The binder covered a largely helical, leucine-rich surface of an FH2 domain-containing protein from Neoptera, with nonpolar side chains bordered by polar and charged ones. The effects on binding described here are plausible, but they and the structures behind them were computed rather than measured.

Target sequence: MLVVAFLKDILQYLNALNTELQENGKLVCDLIQSVSAFRRELDIFEKDIAQQAFIHFSTILEYNENKEYSEEDTAMFVKLLGDLRNEFASKFQDFAQVRKLSSFSRMDICGC

Starting binder sequence: DVDYYIRRIRRNIRNTVRAYEAVEKAVEEAGEETPAAALSKARLTMIYKVYYFQLKLALKLKNL

Predicted complex (target, then binder):
């Protein structure tokens, strides 16, 4: 089912982000950069799917042998990605305030 | 199916919350929050938010 294939593909990327966030030796600025990079990836995914390009969605490509996608499915995926992008923008903007919570000069330098 | 993903995500959320609570307990017992503890809390908060986004997405797709 195409919806499950989309879920599998996007969860793969979200889980990769969480694995990256768990790496030892990362500072707060490194964590913020990881999330920022993922937000840029979401924008790329949204634009690609809007043009019916599924190059980053390998499970969808395997599931749909004809590589023809209905406008309804494409619009749904674009909306879901846009909602996800907005959630990330909203929920992670507070990390600009992490330097106030920690009061460390090194974090101020990394807080860019 | 979708329910499989939802179960996995809920488990990961529970584990993340438990880890965050352990850090807060250690800070309370020490009477101060070290730089390492502050980093751990920030990391776990970000991880929690990503898992929560996964849950919201999976639930939305289940209801389609």
């Amino acid at each position: 089912m195409l919806v499950v294939a989309f879920l599998k593909d996007i969860l793969q990327y979200l889980n990769a982000l969480n694995t990256e966030l768990q790496e030892n030796g990362k500072l707060v600025c490194d964590l913020i950069q990881s999330v920022s990079a993922f937000r840029r990836e979401l924008d790329i995914f949204e634009k690609d799917i809007a043009q019916q390009a599924f190059i980053h969605f390998s499970t969808i490509l395997e599931y749909n042998e004809n590589k023809e996608y209905s406008e309804e499915d494409t619009a749904m995926f674009v909306k879901l990605l846009g909602d996800l992008r907005n959630e990330f923008a909203s929920k992670f903007q507070d990390f600009a305030q992490v330097r106030k919570l920690s009061s460390f000069s090194r974090m101020d330098i990394c807080g860019c | 199916d979708v329910d499989y993903y939802i179960r996995r995500i809920r488990r990961n959320i529970r584990n993340t919350v438990r880890a965050y609570e352990a850090v807060e307990k250690a800070v309370e017992e020490a009477g101060e929050e070290t730089p390492a503890a502050a980093l751990s809390k920030a990391r776990l908060t970000m991880i929690y938010k990503v898992y929560y986004f996964q849950l919201k997405l999976a639930l939305k797709l289940k209801n389609l």

The 64-residue minibinder made most of its contacts through its second helix, with a few from its first. Each variant carried one change to the binder and was compared with the running best, initially the starting design.

## Leucine 61 to tyrosine

Binder Leu61, near the end of the second helix, lay against target Val3, Leu7 and Leu80. With tyrosine there, the variant was predicted to bind far worse. The ring kept those partners and reached target Phe6, but binder Ile9, Ile47 and Leu57 lost contacts, suggesting that its bulk disturbed the fit elsewhere.

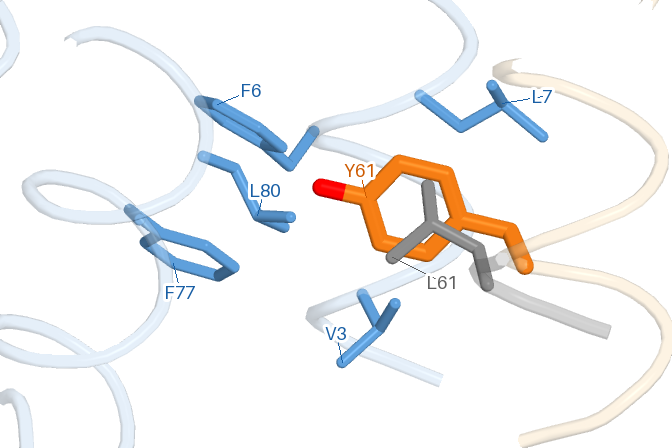
Leucine 61 (gray) to tyrosine (orange), with target Val3, Phe6, Leu7, Phe77 and Leu80 in blue. Only one of the repeated predictions is pictured each time, with dashes for its possible hydrogen bonds; only those that persist from model to model count as bonds in the text.

## Methionine 46 to alanine

Met46, in the second helix, touched target Leu21, Leu31, Phe92 and Phe95. The alanine variant was predicted to bind better and became the running best. Ala46 retained only the phenylalanine contacts, and binder Arg43 lost its hydrogen bond to the target Glu23 backbone. A small side chain may have let the helix settle more comfortably.

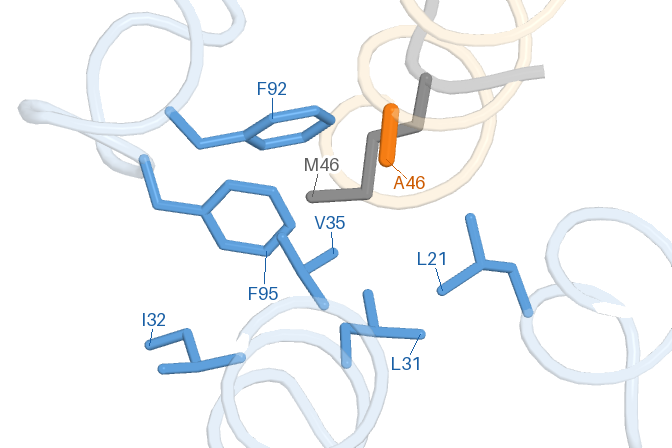
Methionine 46 to alanine, with target Leu21, Leu31, Phe92 and Phe95.

## Glutamine 54 to lysine

Midway along the second helix, Gln54 rested on target Leu11 and Leu14 and hydrogen-bonded to Asn15. Predicted binding was worse with lysine. Those contacts survived, but the binder shifted, gaining some interactions while its first helix lost packing against target Leu7 and Leu11. A neutral amide probably suited this leucine-lined site better than a charge.

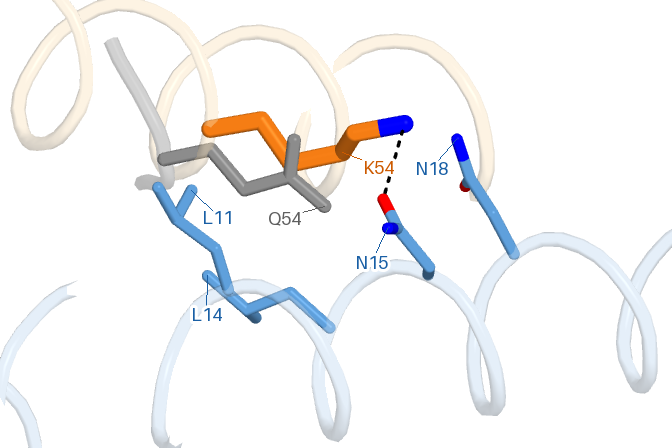
Glutamine 54 to lysine, with target Leu11, Leu14, Asn15 and Asn18.

## Leucine 61 to histidine

Histidine replaced the leucine that met target Val3, Leu7 and Leu80. This variant was predicted to bind far worse. It could not be placed reliably on the target, so its contacts were unknown, although a polar ring would plausibly be a poor match for these nonpolar neighbors.

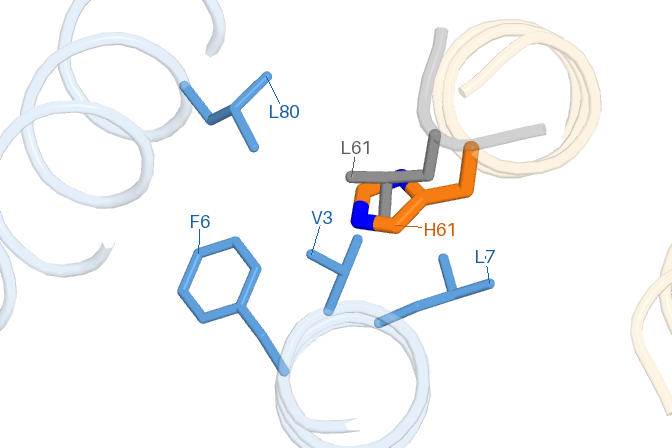
Leucine 61 to histidine, with target Val3, Phe6, Leu7 and Leu80.

## Leucine 61 to methionine

The same leucine, beside target Val3, Leu7 and Leu80, was exchanged for the longer, more flexible methionine. The prediction was for worse binding. Met61 kept these contacts and, like tyrosine, extended to target Phe6. Since methionine is nonpolar, length or shape seemed a likelier problem than polarity.

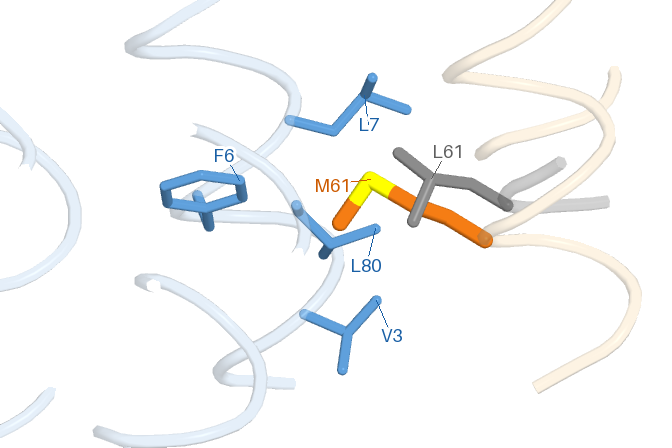
Leucine 61 to methionine, with target Val3, Phe6, Leu7 and Leu80.

## Phenylalanine 53 to tyrosine

Phe53, in the second helix, nestled among target Leu84, Glu87, Phe88, Lys91 and Phe92. Adding a hydroxyl made predicted binding far worse. Tyr53 formed a hydrogen bond to the target Glu87 backbone but lost Lys91 and Phe92. Accommodating the hydroxyl apparently cost more in packing than the new bond repaid.

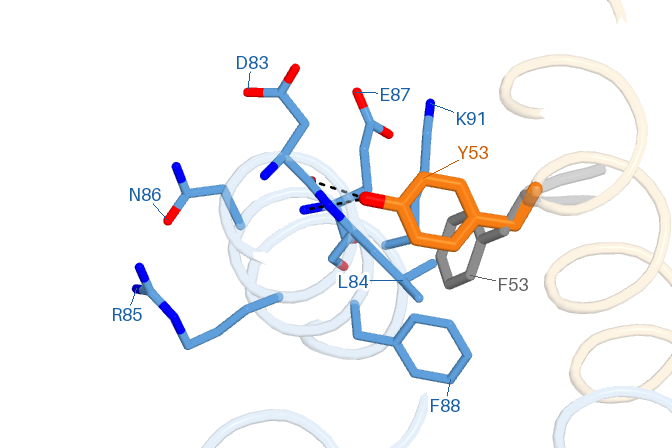
Phenylalanine 53 to tyrosine, with target Leu84, Glu87, Phe88 and Lys91.

## Alanine 46 to isoleucine

In the running best, Ala46 touched target Phe92 and Phe95. The isoleucine variant was predicted to bind worse. It reached target Leu21 and Leu31, as methionine had, but lost Phe95, and the hydrogen bond from the binder Ile47 backbone to target Asn18 disappeared. The branched side chain may have propped the helix away from the surface.

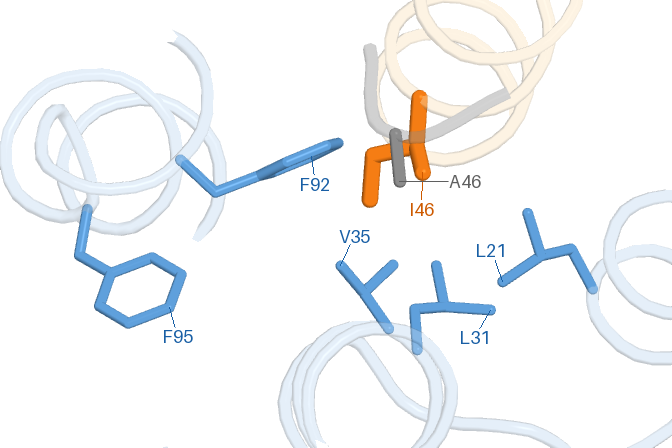
Alanine 46 to isoleucine, with target Leu21, Leu31, Phe92 and Phe95.

## Tyrosine 52 to proline

Tyr52, in the second helix, only grazed target Asp108. With proline, predicted binding was about the same, and the running best was retained. Pro52 had no consistent partner, and the binder shifted, trading first-helix packing on target Leu7 and Leu11 for contacts with Leu14, Asn15 and Leu21. These may have balanced out, although proline usually strains a helix.

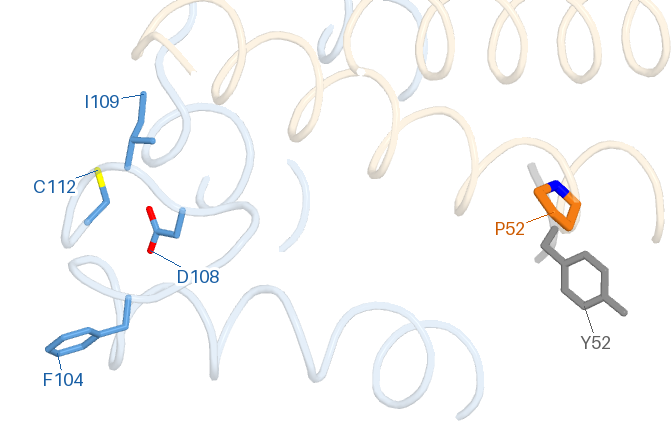
Tyrosine 52 to proline, with target Phe104, Asp108, Ile109 and Cys112.

## Alanine 46 to glutamate

Glutamate took the place of the alanine facing target Phe92 and Phe95. Far worse binding was predicted. Glu46 still touched both rings, but binder Leu39 lost target Val28 and the Ile47 backbone lost its bond to target Asn18. Burying a carboxylate in this nonpolar patch probably added to the cost of a larger side chain.

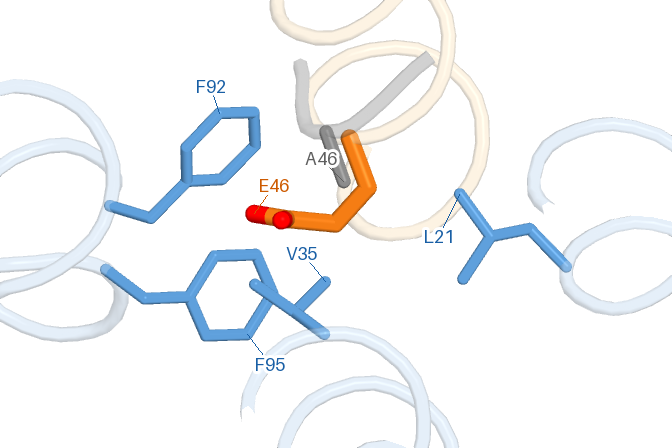
Alanine 46 to glutamate, with target Leu21, Val35, Phe92 and Phe95.

## Leucine 57 to phenylalanine

Leu57, in the second helix, sat against target Leu7, Ile10 and Leu80. The phenylalanine variant was predicted to bind far worse. Its ring kept those partners and added target Phe6, while binder Lys56 gained packing against target Glu87. The contacts alone did not explain the decline, but the ring may have crowded the site.

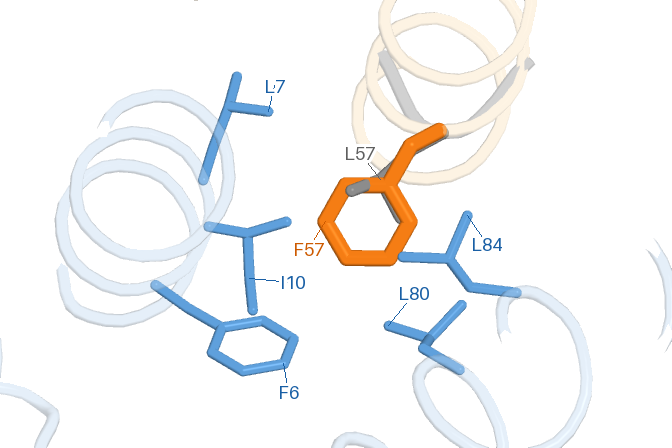
Leucine 57 to phenylalanine, with target Phe6, Leu7, Ile10, Leu80 and Leu84.

## Tyrosine 52 to glutamine

The tyrosine that brushed target Asp108 was changed to glutamine, and the variant was predicted to bind worse. Gln52 made no lasting contact, and binder Leu57 lost target Leu80. Because proline had also given up Asp108 without a penalty, the effect was probably indirect, and its cause remained unclear.

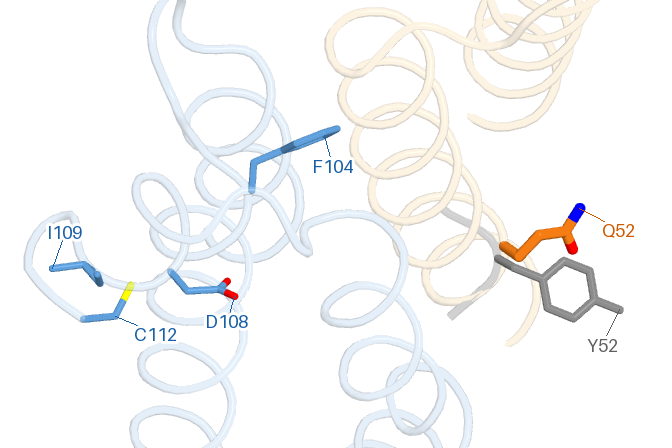
Tyrosine 52 to glutamine, with target Phe104, Asp108, Ile109 and Cys112.

## Aspartate 1 to tryptophan

Asp1, at the binder's amino terminus, made only marginal contact with target Val4. Tryptophan led to far worse predicted binding. It settled against Val4, and binder Arg43 regained its bond to target Glu23, but Tyr5 and Ile9 lost target Leu7 and Leu11, respectively, and the Ile47 bond to target Asn18 broke. The large ring may have dislodged the first helix.

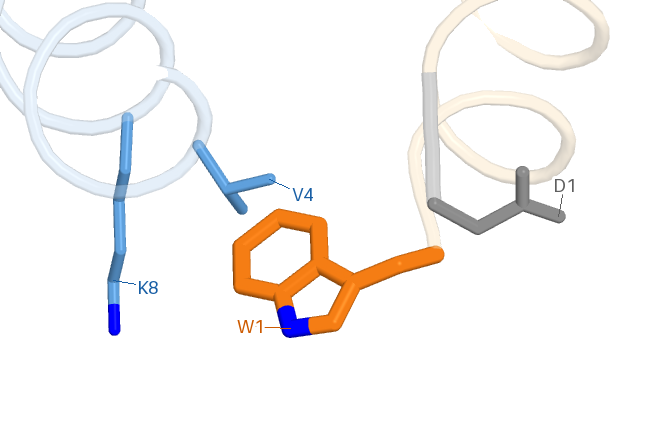
Aspartate 1 to tryptophan, with target Val4 and Lys8.

## Aspartate 1 to serine

Serine replaced the same aspartate at the fringe of target Val4. This variant was predicted to bind better and was carried forward, together with Ala46. Ser1 had no stable target contact, and binder Lys56 gained packing against target Glu87, which explained little on its own. A small, neutral residue may have capped the first helix without disturbing its placement.

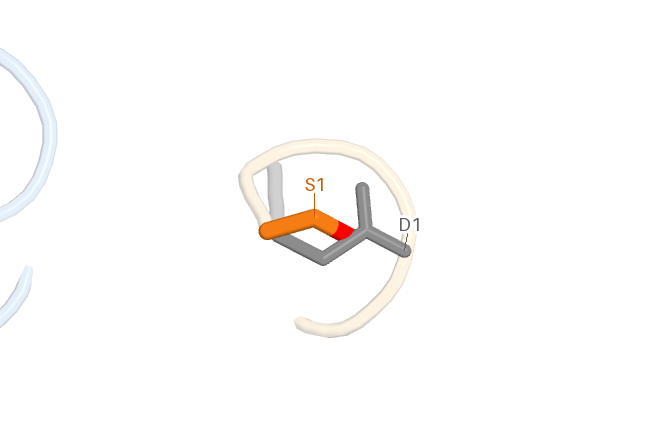
Aspartate 1 to serine, with no target residue near enough to be drawn.

## Leucine 61 to valine

Leu61, still in contact with target Val3, Leu7 and Leu80, was shortened to valine. Predicted binding was better, and the change joined Ser1 and Ala46 in the running best. Val61 kept Val3 and Leu7 but no longer reached Leu80. Together with the other substitutions here, this suggested a site with room for only a compact nonpolar group.

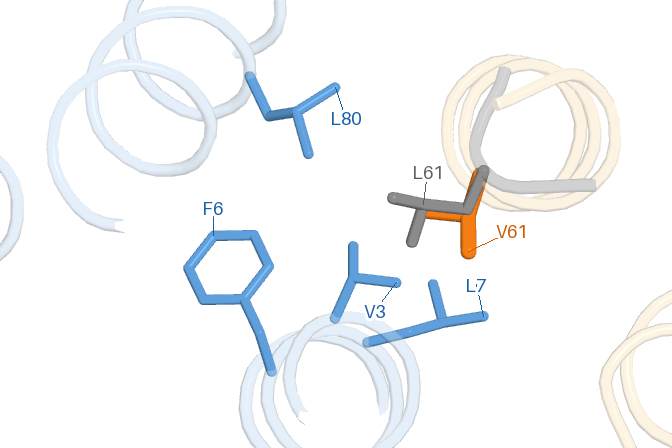
Leucine 61 to valine, with target Val3, Phe6, Leu7 and Leu80.

## Isoleucine 47 to valine

Ile47, in the second helix, touched target Asn18, Leu21 and Gln22 and bonded to Asn18 through its backbone. The valine variant was predicted to bind about equally well and was not adopted. All these interactions persisted, and binder Arg43 gained contact with target Gln22, so isoleucine's extra carbon appeared dispensable.

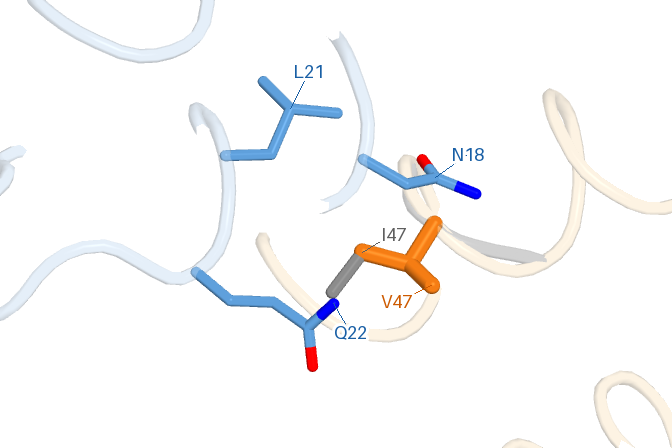
Isoleucine 47 to valine, with target Asn18, Leu21 and Gln22.

## Leucine 57 to valine

Valine replaced the leucine lying against target Leu7, Ile10 and Leu80. Predicted binding was essentially unchanged, and leucine was kept. Val57 gave up those partners and touched target Leu84 instead, suggesting that the site accepted a smaller aliphatic side chain more readily than an aromatic ring.

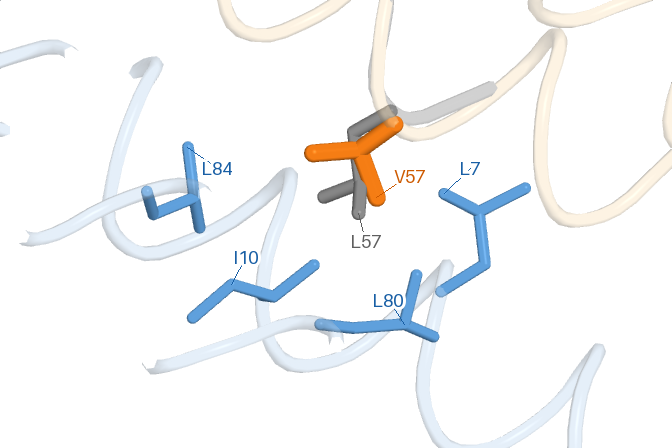
Leucine 57 to valine, with target Leu7, Ile10, Leu80 and Leu84.

## The best design and the target's preferences

The best design combined aspartate 1 to serine, methionine 46 to alanine and leucine 61 to valine. It was predicted to bind far better than the starting design, and its interface was modelled with confidence.

Final binder sequence: SVDYYIRRIRRNIRNTVRAYEAVEKAVEEAGEETPAAALSKARLTAIYKVYYFQLKLALKVKNL

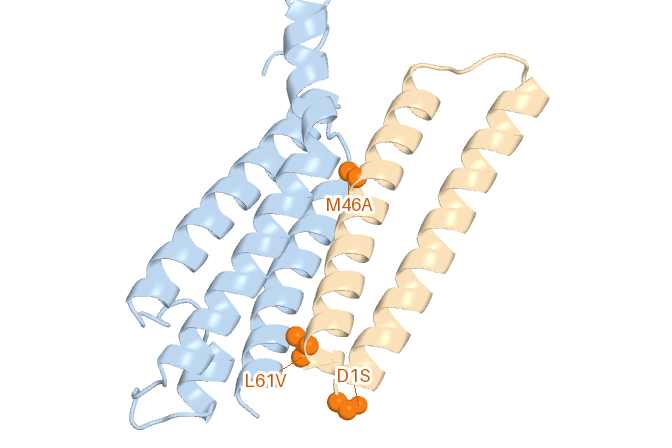
The final complex, with the target in pale blue, the binder in pale orange and the side chains that differ from the start as orange spheres.

The predictions favored a closely fitting nonpolar face on the binder's second helix. At its center, position 53 preferred phenylalanine to tyrosine beside target Phe88 and Phe92, and position 54 preferred glutamine to lysine beside target Asn15. Positions 47 and 57 accepted valine as well as their original aliphatic residues. Small side chains did best at either side of this core, with alanine at 46 against target Phe92 and valine at 61 against Val3 and Leu7. Serine was favored at the binder's amino terminus.

Other contacts were present but untested. Binder Val50 lay among target Leu14, Leu17, Phe88 and Phe92, and Val2, Tyr5 and Ile9 covered target Leu7 and Leu11. Along the edge, binder Lys56 and Lys60 formed salt bridges with target Glu87 and Asp83, respectively.

The predictions argued against rings at positions 1, 57 and 61, longer side chains at 46 and 61, and charge at 46 or 54. On this surface, reaching more target residues often went with worse predicted binding, whereas every retained change made a side chain smaller.